The target is a GYF domain-containing protein from Hydrotalea, and the sequence shown may be a single domain of it.

Target sequence: MEKIYILRKDKLIIGPFNSKKIAQKGLKVTDKIWYEGLEDWTPVEQLAHLVPCIVTAQPVNHNLSFFQKLFSFLK

The starting design is a minibinder of 83 residues: MSRKEIEKLAEEILEELKSSPGKISRKMYRRLYRILEEMPEKDFDEDDEIEIPLDEAEKIGNSAFDAILYLFAQYILKKLAKQ

In silico complex, binder last:
């Protein structure tokens, strides 16, 4: 049976999710996760299989976006 | 379990959480969790998501266990109402 996830985000408890849905939710490093087997709410950064799904919150950065496009073009 | 039995269990858990916070047994949690695992309509559609404000969850109990149990019971009842 696939894992069933519950998300604690921004003063809300949200769920349930399967693996696909939780990956698409836009997880932040400050979010906490529960699934069967965990003792309590667990910071998402401690769950190796979810770490790649974490979206880094950044301020608006026009230079970074332009810089990334330039590197893609020159590669 | 039949649909009516599942509905009754979920309703009993919600009522117990409201009247006696923190007293739901791990045995009842496991029964509800198995029902959730065995539901044939487990697509976890965004329209079926349950959102519980953290301050409301804290009225039910201070542990993740109580909040998760509440969420599972509400989800099950929501799915059963849609048939």
């Amino acid at each position: 049976m696939e894992k069933i996830y519950i998300l604690r985000k921004d003063k809300l408890i949200i769920g349930p999710f399967n693996s696909k849905k939780i990956a698409q939710k836009g997880l932040k490093v400050t979010d906490k996760i529960w699934y069967e087997g965990l003792e309590d709410w667990t910071p998402v950064e401690q769950l190796a299989h979810l770490v790649p799904c974490i979206v880094t919150a950044q301020p608006v950065n026009h230079n970074l976006s332009f810089f990334q496009k330039l590197f893609s073009f020159l590669k | 379990m039949s649909r009516k039995e599942i509905e009754k269990l979920a309703e009993e858990i919600l009522e117990e959480l409201k009247s006696s916070p923190g007293k739901i047994s791990r045995k009842m949690y496991r029964r509800l969790y198995r029902i959730l695992e065995e539901m044939p309509e487990k697509d976890f559609d965004e329209d079926d998501e349950i959102e519980i404000p953290l301050d409301e969850a804290e009225k039910i109990g201070n542990s993740a266990f109580d909040a998760i149990l509440y969420l599972f019971a509400q989800y099950i009842l929501k799915k059963l109402a849609k048939q």

The target's site comprises a largely nonpolar patch (I4, I6, W34, W41) and an exposed strand edge (I13 to G15), bordered by P16, F17 and charged residues. Structures and outcomes alike are computed, with nothing measured in the laboratory. Every edit is in the binder, and each design is built on and compared with the best so far, called the reference.

## Design 1: I68L

I68, in binder helix 4, rests against target I6, W34 and W41. The predicted outcome is a loss of affinity. Leucine keeps I6 and W34 but leaves W41, and binder Y29 loses its hold on target W34 and E36. The different branching may shift how the helices sit.

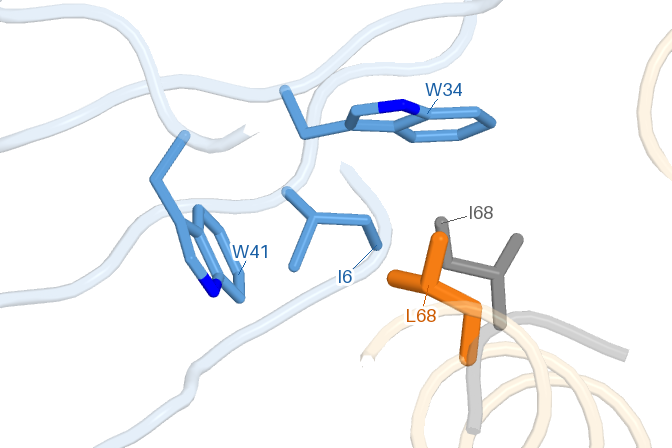
I68L beside target I6, W34 and W41, with the old side chain gray, the new one orange and target residues blue. Dashes in these pictures mark polar contacts in a single prediction; some don't hold up in repeat predictions, and the text doesn't count them.

## Design 2: A64G

A64, also in helix 4, meets target D40 and W41. The A64G form is predicted to grip about as tightly. Glycine only grazes W41, suggesting that the methyl group contributes little.

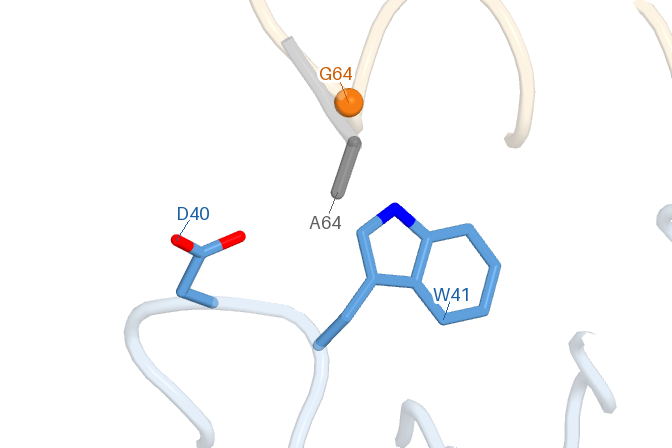
A64G with target D40 and W41.

## Design 3: L71G

L71 reaches from helix 4 to target I6, I13, I14 and G15. The modelled result is a far worse binder. No reliable bound arrangement emerges, probably because removing the side chain empties a central hydrophobic contact.

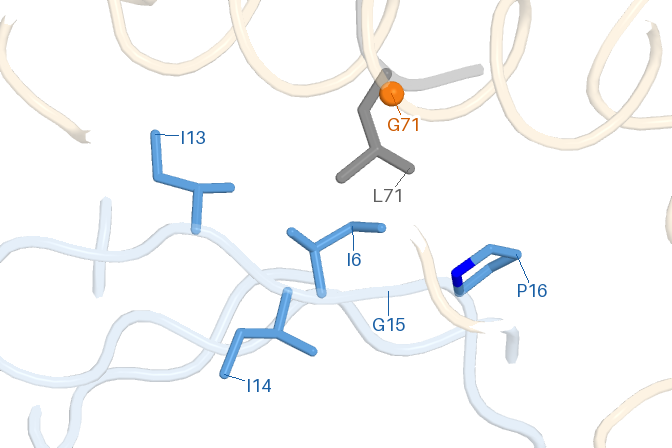
L71G with target I6 and I13 to P16.

## Design 4: F72E

F72 covers target I4, I6 and W34. Predicted affinity falls. Glutamate merely brushes these residues, and a new salt bridge from binder E41 to target K20 does not compensate. A carboxylate is likely a poor match for this nonpolar surface.

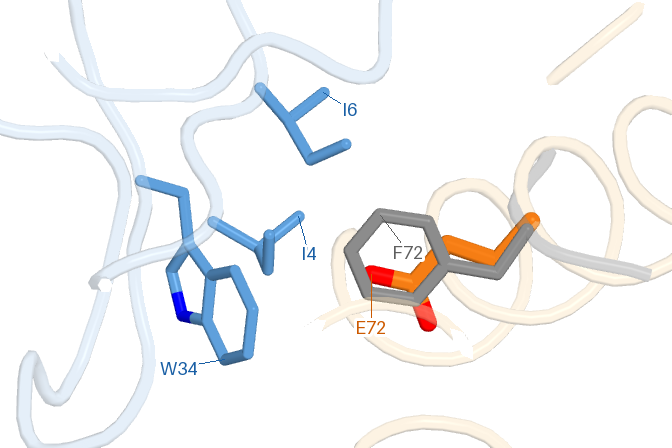
F72E with target I4, I6 and W34, the old binder overlaid on the new pose.

## Design 5: Y29G+I52V

Y29, in helix 2, lies against target W34 and E36 and hydrogen-bonds to the latter, while I52, in the binder's strand, pairs backbones with target I13. This form is expected to hold less tightly. V52 preserves the pairing, but G29 has no lasting contact. Losing the tyrosine is the likelier cause, though neither edit is tested alone.

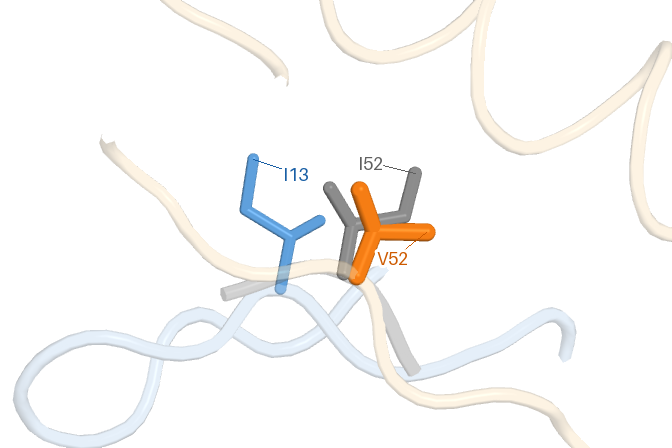
I52V with target I13.

## Design 6: Y33Q+L54R

Y33, in helix 2, touches target I4 and E36. L54, in helix 3, touches target K11 and I13 and forms a backbone hydrogen bond with K11. The prediction is a much poorer binder. Q33 hydrogen-bonds to E36 but leaves I4, while R54 leaves I13 and approaches target R8. Lost nonpolar contact and repulsion between the arginines may both contribute.

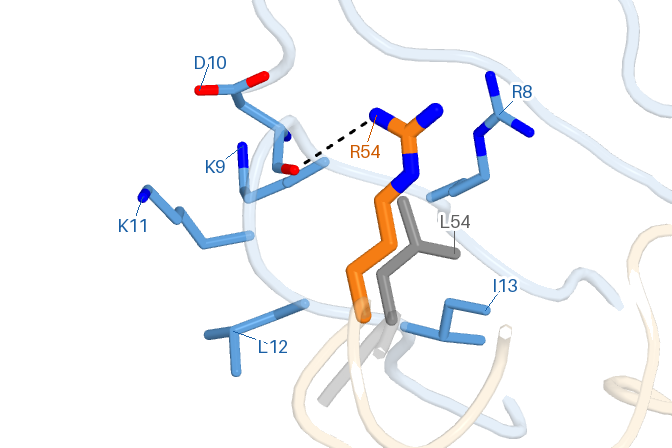
L54R with target R8 to I13.

## Design 7: I68M+L71F+F72T

These helix 4 residues together cover target I4, I6, I13 to G15, W34 and W41. Computed affinity is essentially unchanged, and the reference stays. F71 retains the leucine's partners, T72 disengages, and M68 reaches target I4, Y5, I6 and W34. Methionine may be covering the surface that F72 vacates.

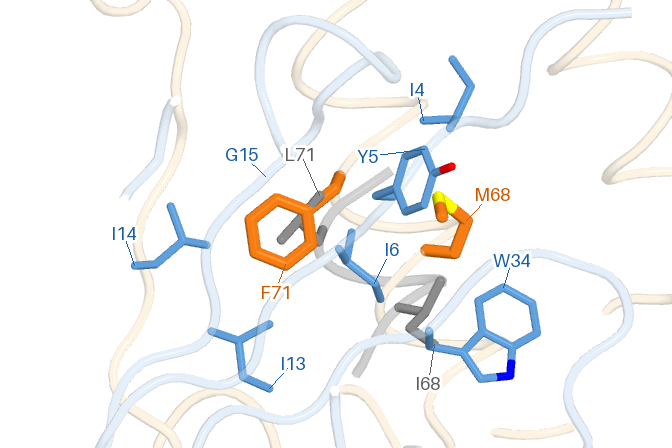
L71F and I68M with target I4 to I6, I13 to G15 and W34.

## Design 8: A67Q

A67, in helix 4, only skims target I13. The A67Q form is predicted to grip more tightly and becomes the reference. Glutamine lies against I13 and hydrogen-bonds to target W41. Its length apparently lets it combine nonpolar and polar contacts beyond alanine's reach.

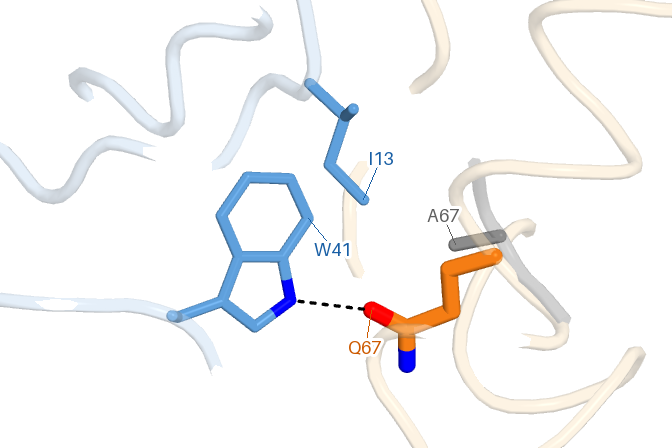
A67Q with target I13 and W41.

## Design 9: L71S+F72W

L71 contacts target I6 and I13 to G15, and F72 contacts target I4, I6 and W34. The pair gives a far weaker binder by prediction. S71 scarcely reaches I13, and W72 keeps I6 and W34 but loses I4. Given Design 3, the small polar residue at 71 is the main suspect.

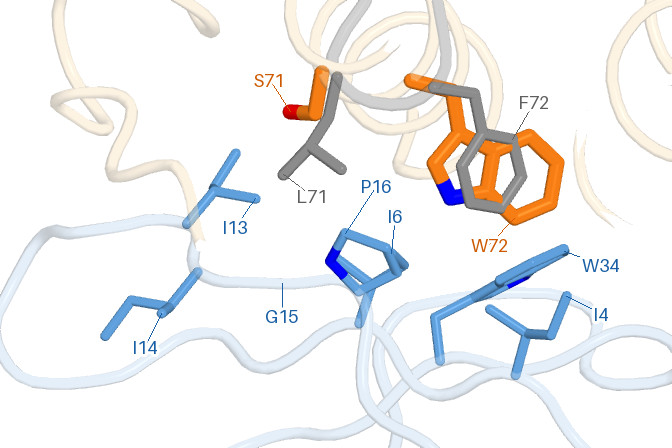
F72W and L71S with target I4, I6, I13 to P16 and W34.

## Design 10: Y33K+E41Y+L71A

In the reference, Y33 touches target I4, W34 and E36, binder E41 in helix 2 hydrogen-bonds to target N18, and L71 holds its usual place. The expected outcome is lower affinity. K33 forms a salt bridge with E36, Y41 finds no stable partner, and A71 only grazes I13. The salt bridge seemingly cannot repay the combined losses.

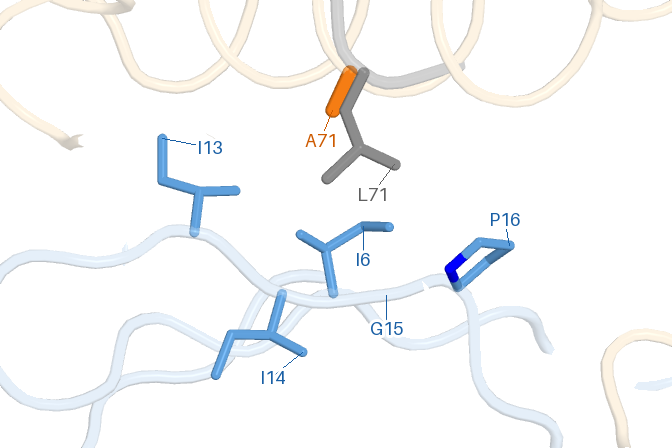
L71A with target I6 and I13 to P16.

## Design 11: P40M+D48F+E49Y

P40 in helix 2 and D48 in the following loop make no persistent contact, while E49 touches target G15 and F17 and forms a salt bridge with target K25. This form is modelled as binding more tightly and becomes the reference. M40 settles against target I4, P16, F17 and N18, Y49 lies along target I14, G15, F17 and K25, and F48 just brushes P16. Broader nonpolar coverage plausibly outweighs the lost salt bridge, although the edits cannot be separated.

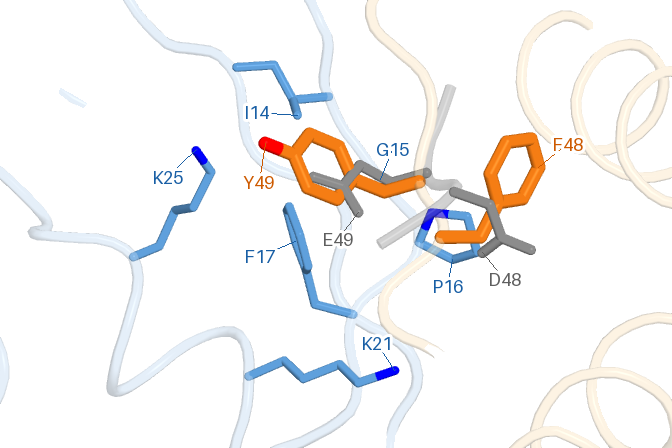
E49Y and D48F with target I14 to F17, K21 and K25.

## Design 12: F44L+Q67R

Loop residue F44 no longer has a consistent partner in the reference, and Q67 hydrogen-bonds to target W41. The calculation indicates a worse binder. L44 gains a hydrogen bond to target K21 involving the backbone, while R67 touches target I13 but lacks the bond to W41. That loss may matter, in keeping with Design 8.

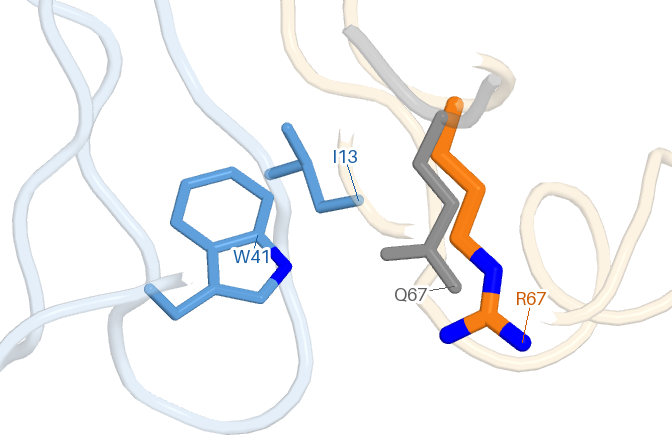
Q67R with target I13 and W41.

## Design 13: E51D+L71R

E51, in the binder's strand, rests on target I14, and L71 on target I6 and I13 to G15. A large loss of affinity is predicted. D51 shifts to target L12. R71 touches I13 and G15 and hydrogen-bonds to the G15 backbone, but gives up I6 and I14. Placing a charge in this hydrophobic spot is probably the greater cost.

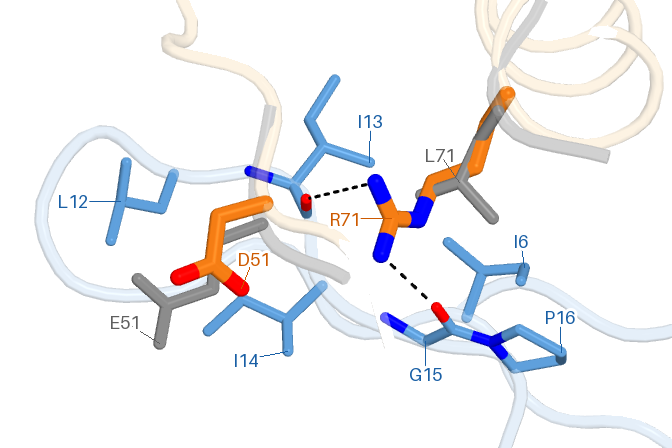
L71R and E51D with target I6 and L12 to P16.

## Design 14: I52T+L54F+F72M

I52 meets target I13 through both backbone and side chain, L54 contacts target R8 and K11, and F72 covers target I4, I6 and W34. This form has a looser predicted grip. T52 keeps only the backbone bond, F54 adds contact with I13, and M72 barely reaches I6. Thinner packing at 52 and 72 may outweigh the addition at 54.

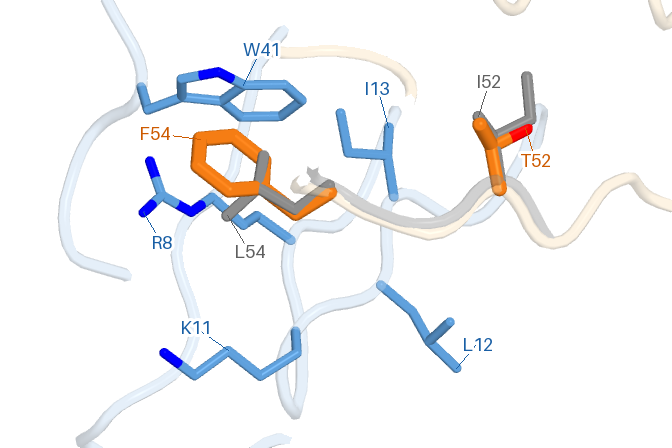
L54F and I52T with target R8, K11 to I13 and W41.

## Design 15: Y29Q+L71G

Y29 leans on target E36, and L71 on target I6 and I13 to G15. The computed result is a much worse binder. Neither new residue maintains contact, and binder M40 loses target F17 and N18. Since L71G alone was severely damaging earlier, it could account for the drop.

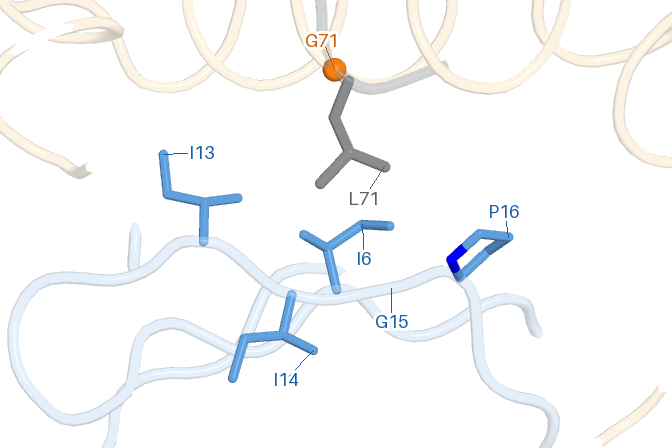
L71G with target I6 and I13 to P16.

## Design 16: I52V+I68A

I52 pairs with and rests against target I13, while I68 touches target I6, W34 and W41. Predicted affinity rises, making this the reference. V52 keeps both interactions and A68 touches only W34, while binder A57 and A64 gain target I13 and W34, respectively. Smaller side chains may allow closer seating, but the contacts do not settle the cause or which edit is responsible.

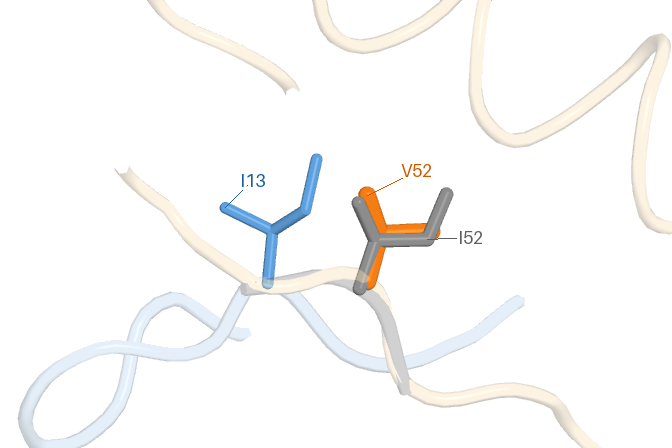
I52V with target I13.

## Final design and target preferences

Design 16 is the best overall, carrying P40M+D48F+E49Y+I52V+A67Q+I68A. It is predicted to bind far better than the starting design, with a confidently modelled interface.

Final sequence: MSRKEIEKLAEEILEELKSSPGKISRKMYRRLYRILEEMMEKDFDEDFYIEVPLDEAEKIGNSAFDQALYLFAQYILKKLAKQ

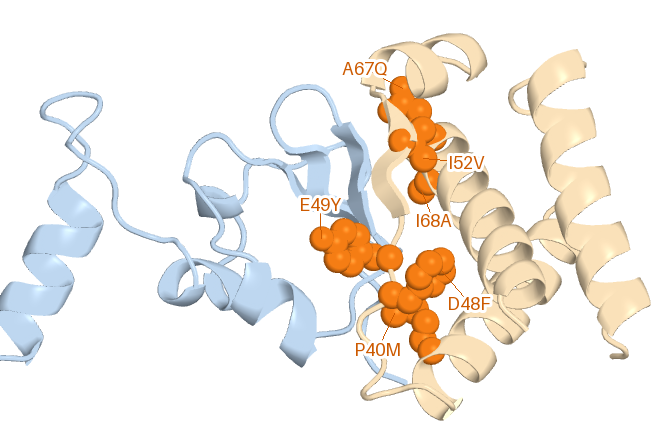
The final complex, with the target pale blue, the binder pale orange and side chains differing from the start shown as orange spheres.

The predictions favor a binder that pairs its strand with the target's edge, through backbone bonds from positions 50, 52 and 54 to target G15, I13 and K11, and covers the adjoining nonpolar surface. Position 71 is the clearest anchor and calls for a large hydrophobic side chain, leucine or possibly phenylalanine. Phenylalanine suits 72, over target I4, I6 and W34, and its removal is tolerated only alongside M68 and F71. Glutamine at 67 supplies a hydrogen bond to target W41.

On evidence from combined edits, the predictions also favor M40 and Y49 around target F17, valine at 52 with alanine at 68, and retaining Y29 and Y33 near target E36. They argue against small or charged residues at 71, glutamate at 72, leucine at 68 and, less certainly, a positive charge at 54 beside target R8.